Engineer: The target is a helix-hairpin-helix domain-containing protein from Lautropia, possibly a single domain of it: MKHAGEKMKDKVSGKASAVSGKTQSTTDASKAGITGKLDLNSASESELAQLPGIGEARAKAIVKGRPYTGKDDLKTKKIIPASVYDKIKDRVIAHQR

The starting nanobody, numbered sequentially along the chain, is: QVQLQESGGGLVQAGGSLRLSCAASGRISSFAWMGWYRQAPGKERELVATIFSGGRTQYADSVRGRFTIARDNAKNTVYLQMNSLNPEDTAVYYCNAVEYDRRLERGIPYWGQGTQVTVSS

Computed backbone of the complex, before any changes:
Amino acid sequence: MKHAGEKMKDKVSGKASAVSGKTQSTTDASKAGITGKLDLNSASESELAQLPGIGEARAKAIVKGRPYTGKDDLKTKKIIPASVYDKIKDRVIAHQR
Amino acid sequence: QVQLQESGGGLVQAGGSLRLSCAASGRISSFAWMGWYRQAPGKERELVATIFSGGRTQYADSVRGRFTIARDNAKNTVYLQMNSLNPEDTAVYYCNAVEYDRRLERGIPYWGQGTQVTVSS
């Protein structure tokens, strides 16, 4: 019986680039394979605020209006104007796990 | 299809407590979220509390700290514990459940028939 001890412990010490939160988005893209849709019921205000036409005020309004049964609730609950909804409707989903 | 049956409503004195139950015919762990809404005479139905499938909860400001939503998967039931009731809590309370449909990318809502809660002074 052989223990797998031949794996070198640390090989690299200076390779870890501690970059700011921008690398977070790269990691997210790698994990999903493609950019996924934002979930209106669980996404953070900062994630929502990155959508076109969605700023901090609209992101807060989206969170306040939870829960959503479908993304078109953003229009029927008058959370955002129809023109803004049309810009984001393919980037969002109303799901909650 | 899915049926929701509320119970536990009734008449209670101000300052009292009441526990509403909502039994579901389907497994409640498979709903995206369940919740309680209420409607007083002459007013629009308003959200009271929500519990999401992961266990996260949310409450209307008017009930925060007084009401608690909880679920019991073994009994397939969602509860609303209502404490420190006042006459403004008088309403018909509706259980709600939403089942996510992947093909439609939307929740399919189900509603109970409602249970009356009356808080007397």

Analyst: All structures and outcomes here come from comparing computed predictions, and none is measured.

Engineer: Would a variant with Gly54Asp in CDR2 and Arg102Asp in CDR3 bind more weakly than the starting design, or more strongly?

Analyst: More strongly, the model predicts, and it becomes the parent sequence. Binder Arg102 sits near the like charge of target Arg97, whereas Asp102 grazes target His95. Position 54 trades a faint contact with target Arg97 for one with Gln96. The pose shifts too: binder Thr50 meets target Pro67, and binder Gln58 hydrogen-bonds to the target backbone at Val63 and Lys64. That reseating may explain the gain, but neither substitution is isolated.

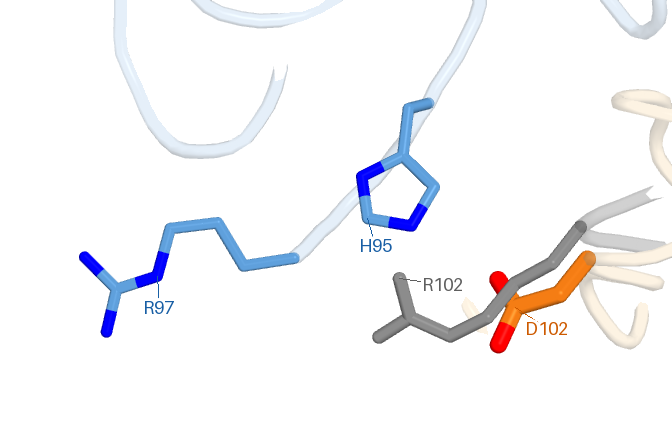
Arg102Asp beside target His95 and Arg97, with the old side chain gray, the new one orange and target residues blue. These views use one predicted model apiece and draw its polar contacts as dashes; a bond that most other predictions lack is treated as absent in the text.

Engineer: Do Glu99Tyr and Tyr100Ser, both in CDR3, hurt binding?

Analyst: No, they help predicted binding, and both carry forward. Position 99 has no lasting contact either way. Binder Tyr100 rests against target His95, while the smaller serine only brushes Ala94, His95 and Gln96. Losing the ring may let the loop resettle, since the binder's Asp101 backbone now hydrogen-bonds to His95 and its Arg106 lies against target Thr69.

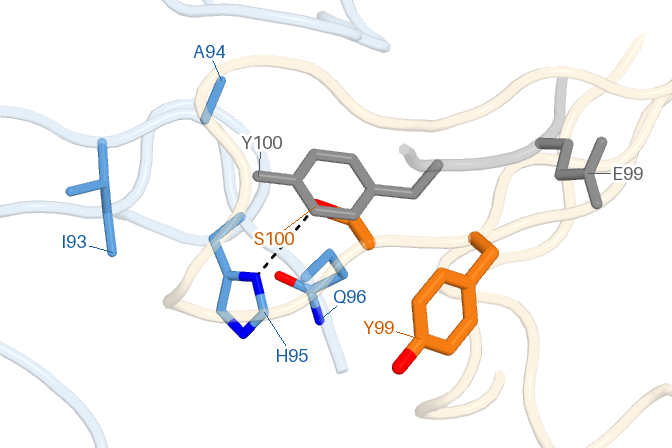
Tyr100Ser and Glu99Tyr with target Ile93, Ala94, His95 and Gln96.

Engineer: In the model, do Phe52Leu in CDR2 and Asp102Ser tighten or loosen the complex?

Analyst: They loosen it greatly, so the parent sequence stays. Binder Phe52 lies against target Asn41 and Pro67, and binder Asp102 by now hydrogen-bonds to target His95. Leucine lacks the flat aromatic face that suits proline, and serine has less reach. Either could matter, but the variant has no reliable pose to inspect.

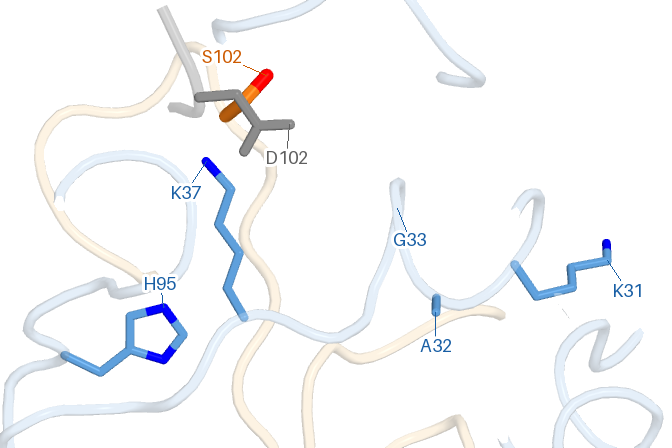
Asp102Ser with target Lys31, Ala32, Gly33, Lys37 and His95.

Engineer: Would Ala32Ser in CDR1 with Gly107Val in CDR3 bind more weakly than the parent sequence, or more strongly?

Analyst: Far more weakly, by prediction, with no dependable placement. In the parent sequence, binder Ala32 touches target Gln96, and binder Gly107 makes a backbone-to-backbone hydrogen bond with target Thr69. A branched valine may obstruct that close approach, though the more polar serine could contribute.

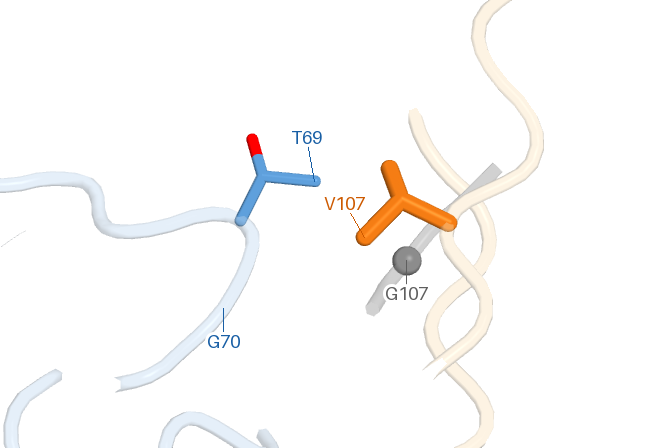
Gly107Val overlaid on the parent pose, with target Thr69 and Gly70.

Engineer: Does pairing Val98Leu with Glu105Tyr in CDR3 hurt binding?

Analyst: Yes, predicted binding suffers badly. Binder Val98 only skims target Thr69, and binder Glu105 skims Thr69 and Gly70. Both replacements are bulkier, and one removes a charge, but such faint contacts do not explain why the model can no longer place the binder.

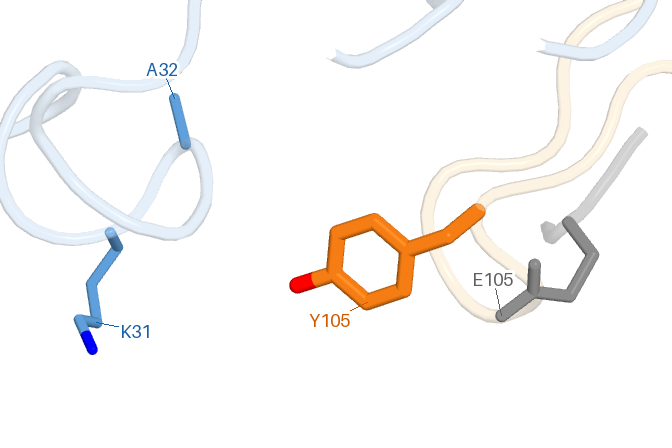
Glu105Tyr overlaid on the parent pose, with target Lys31 and Ala32.

Engineer: Do Asp101Glu and Glu105Met tighten or loosen the modelled complex?

Analyst: They loosen it sharply, leaving the pose uncertain. Binder Asp101 bonds to target His95 through its backbone, which glutamate could also do, and Glu105 is peripheral. The contacts offer no clear cause, though the original side chains may help shape CDR3.

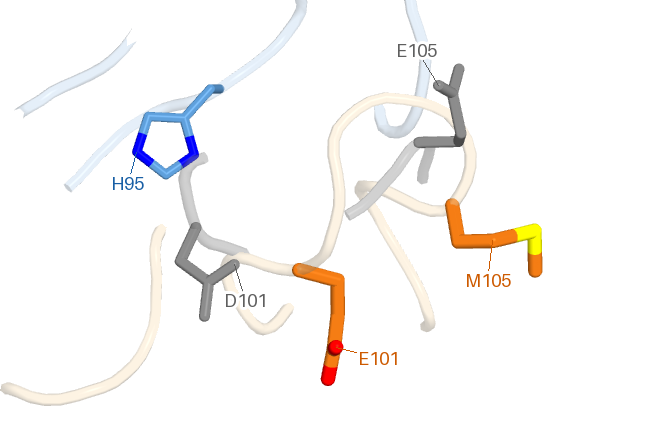
Glu105Met and Asp101Glu overlaid on the parent pose, with target His95.

Engineer: This round combines Phe52Asn, Arg56Leu and Gly107Asn. Weaker or stronger?

Analyst: Much weaker, the model predicts, and no convincing pose emerges. Binder Arg56, in CDR2, hydrogen-bonds to the target's Asn41 backbone and leans on Ser42, despite the nearby positive charge of target Arg66. Leucine's side chain cannot make that bond. The binder also loses its ring against Pro67 and its glycine beside Thr69, so the cause cannot be narrowed down.

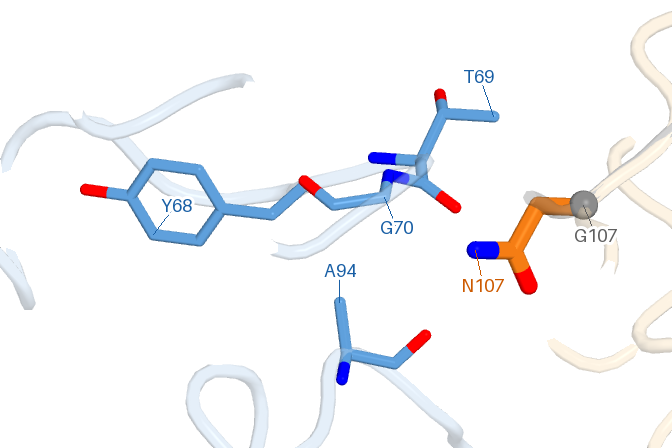
Gly107Asn overlaid on the parent pose, with target Tyr68, Thr69, Gly70 and Ala94.

Engineer: Do Trp33Asn in CDR1 and Gln58Asp in CDR2 hurt binding?

Analyst: Yes, severely in the prediction, which yields no trustworthy pose. Binder Trp33 spreads across target Pro67, Tyr68 and Thr69, a surface too broad for asparagine. Binder Gln58 hydrogen-bonds to the target's Val63 backbone, and aspartate is shorter and cannot donate such a bond. Both losses plausibly count.

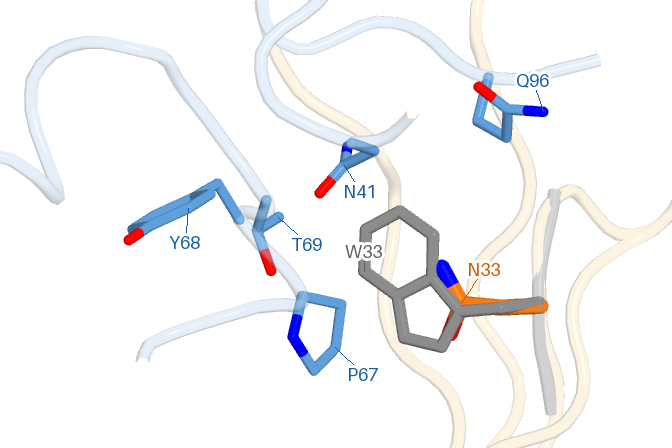
Trp33Asn overlaid on the parent pose, with target Pro67, Tyr68 and Thr69.

Engineer: Do Trp33Tyr, Phe52Trp and Gly107Arg tighten or loosen the computed complex?

Analyst: They loosen it greatly, and its arrangement becomes unclear. The two binder rings meeting target Pro67 stay aromatic, but one shrinks and the other grows, while a long, charged side chain replaces the glycine beside target Thr69. Ring shape may matter, or losing glycine may be enough.

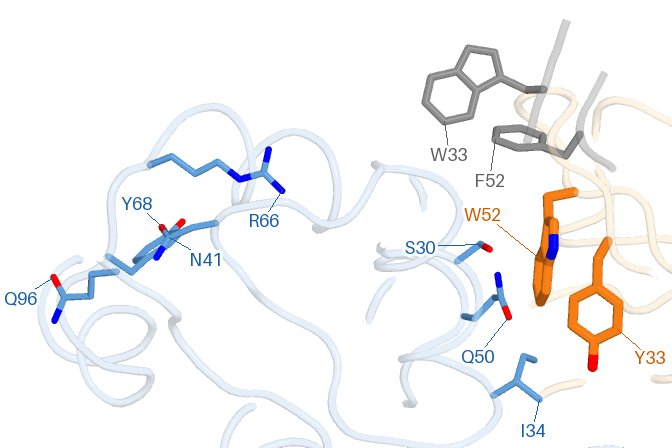
Phe52Trp and Trp33Tyr with target residues including Asn41, Arg66, Tyr68 and Gln96.

Engineer: Would Phe52Leu with Glu105Phe bind more weakly or more strongly?

Analyst: Far more weakly, by prediction, without a settled pose. The binder again gives up its ring against target Asn41 and Pro67, and a lightly contacting acid turns hydrophobic. Both positions feature in earlier setbacks, but neither is changed alone.

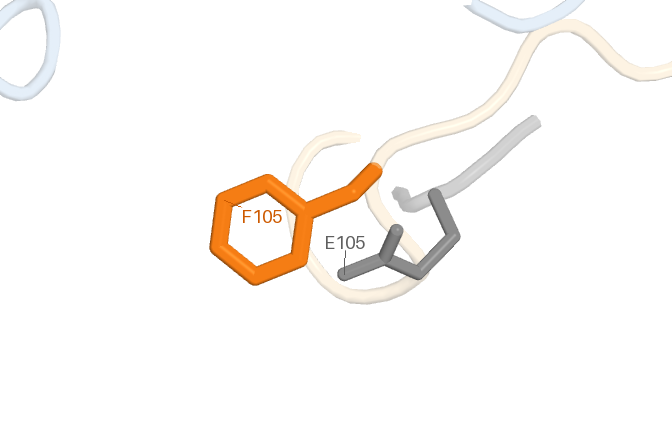
Glu105Phe overlaid on the parent pose, with no target residue near enough to draw.

Engineer: Do Thr50Lys and Arg56Tyr, both in CDR2, hurt binding?

Analyst: Yes, modelled binding falls steeply, and the placement is unreliable. Compact Thr50 sits against target Pro67, where a long, charged lysine may not fit. Tyrosine removes the like charge near target Arg66, but probably cannot reproduce arginine's bond to the target's Asn41 backbone.

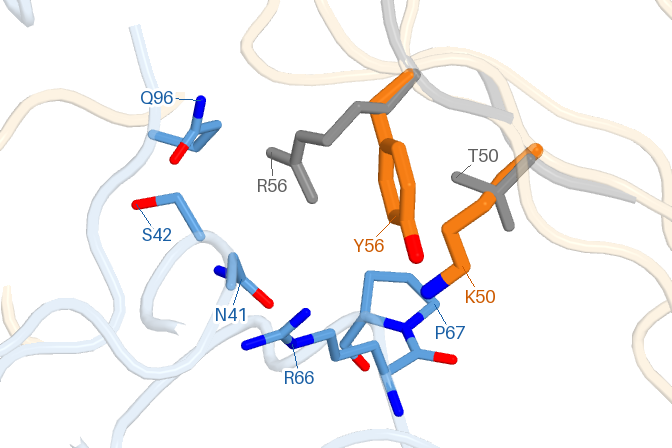
Arg56Tyr and Thr50Lys overlaid on the parent pose, with target Asn41, Ser42, Arg66 and Pro67.

Engineer: In the model, do Ala32Asn and Arg106Thr tighten or loosen the complex?

Analyst: They loosen it. Binder Arg106, in CDR3, lies along target Thr69 and Gly70 and forms salt bridges with Asp72 and Asp73. Threonine keeps only the Thr69 contact. Binder Asn32 still touches target Gln96 and adds a hydrogen bond to its backbone, which apparently fails to compensate.

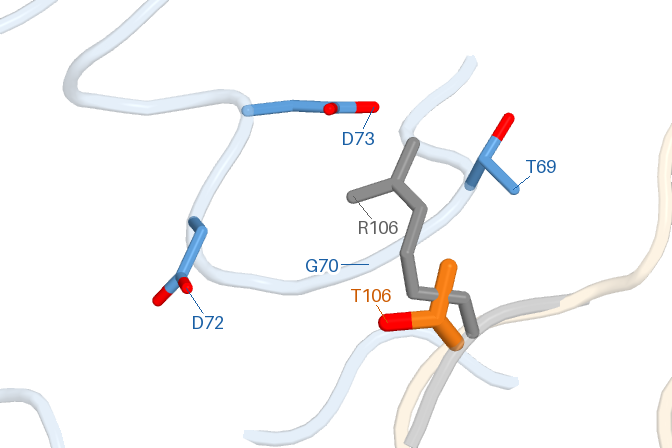
Arg106Thr with target Thr69, Gly70, Asp72 and Asp73.

Engineer: Would Ala32Val with Arg106Gly be weaker or stronger?

Analyst: Much weaker in predicted binding, with no credible pose. Glycine offers neither arginine's charge for the target's aspartates nor a side chain to rest on Thr69. Valine also adds bulk beside target Gln96, which may contribute.

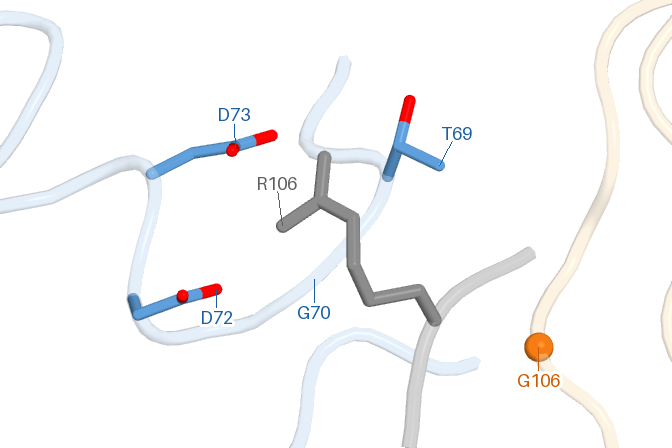
Arg106Gly overlaid on the parent pose, with target Thr69, Gly70, Asp72 and Asp73.

Engineer: Do Ala32Pro and Arg106Ala hurt binding?

Analyst: Yes, the predicted loss is large and the pose unresolved, so the parent sequence still dates from round two. Alanine cannot form salt bridges with target Asp72 and Asp73 either, and proline may distort CDR1 where it meets target Gln96.

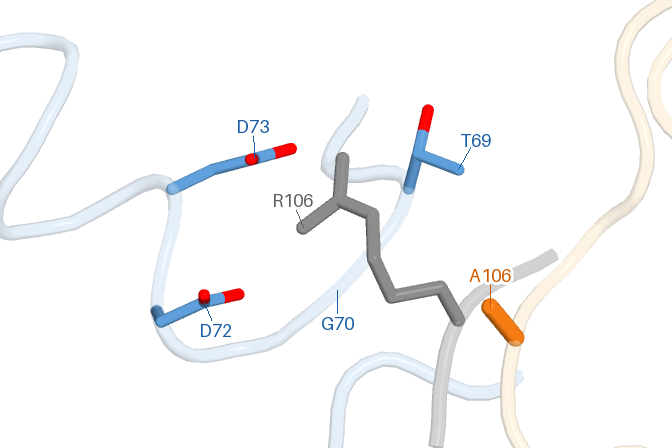
Arg106Ala overlaid on the parent pose, with target Thr69, Gly70, Asp72 and Asp73.

Engineer: Do Ser53Asp in CDR2, with Asp102Arg and Ile108Leu in CDR3, tighten or loosen the modelled complex?

Analyst: They tighten it, and all three enter the parent sequence. Binder Ser53 only brushes target Gln96 and Arg97, whereas Asp53 forms a salt bridge with Arg97. Position 102 gives up its hydrogen bond to target His95 and lies against Arg97, while position 108 makes no lasting contact either way. As the pose shifts, binder Trp33 reaches His95 and Ser100 bonds to that residue's backbone, while Asp101 loses its bond. Arg102 reverses a first-round substitution, and Asp53 may make it acceptable by offsetting the target's positive charge, but the contributions cannot be separated.

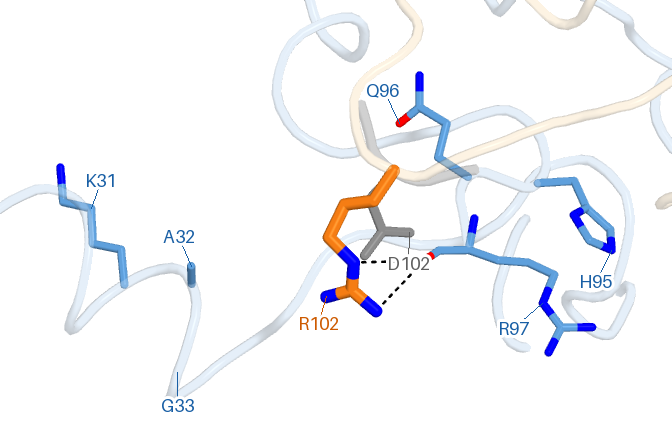
Asp102Arg with target residues including His95, Gln96 and Arg97.

Engineer: Would Arg56Lys with Arg106His bind more weakly than this parent sequence, or more strongly?

Analyst: Far more weakly, the model predicts, with no firm pose, so neither is kept. Lysine retains the charge but lacks arginine's branched head, which may be needed at the target's Asn41 backbone. Histidine is shorter and mostly neutral, probably a poor partner for target Asp72 and Asp73.

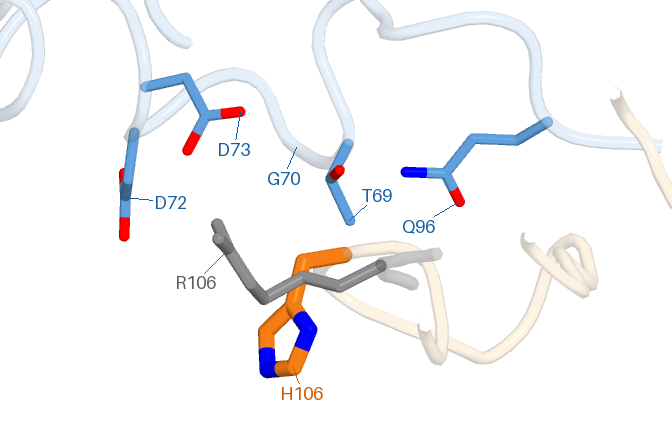
Arg106His with target Thr69, Gly70, Asp72, Asp73 and Gln96.

Engineer: Which design is best overall?

Analyst: The one from round fifteen, carrying Ser53Asp, Gly54Asp, Glu99Tyr, Tyr100Ser and Ile108Leu. It is predicted to bind far better than the start, with moderate confidence in its interface.

Its sequence is: QVQLQESGGGLVQAGGSLRLSCAASGRISSFAWMGWYRQAPGKERELVATIFDDGRTQYADSVRGRFTIARDNAKNTVYLQMNSLNPEDTAVYYCNAVYSDRRLERGLPYWGQGTQVTVSS

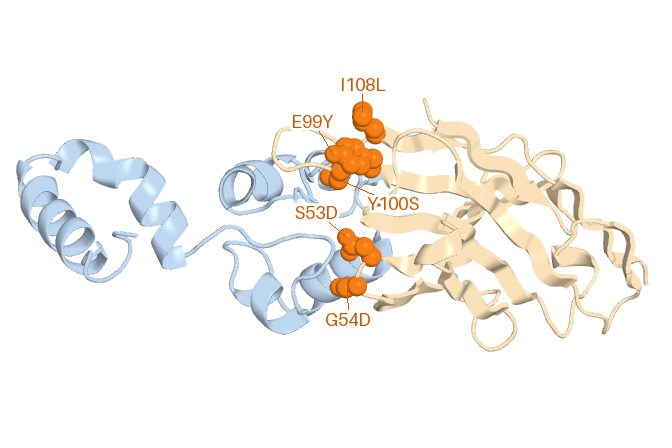
The whole final complex, with the target pale blue, the binder pale orange and side chains that differ from the start as orange spheres.

Engineer: What does this target want from a binder?

Analyst: The predictions favor covering target Pro67 with aromatic Trp33 and Phe52 and compact Thr50, and keeping Gly107 against the target's Thr69 backbone. They favor hydrogen bonds to the target backbone, from binder Arg56 to Asn41, Gln58 to Val63 and Lys64, and a small Ser100 to His95. They also favor matched charges: binder Arg106 with target Asp72 and Asp73, binder Asp53 with target Arg97, and framework Asp61 with target Lys64.

They disfavor variants that resize the two rings, replace Arg56 or Arg106, or add a side chain at 107. Variants changing binder Ala32 or Glu105 also fare poorly, for less clear reasons. Every round combines substitutions, so each single-position preference remains an inference.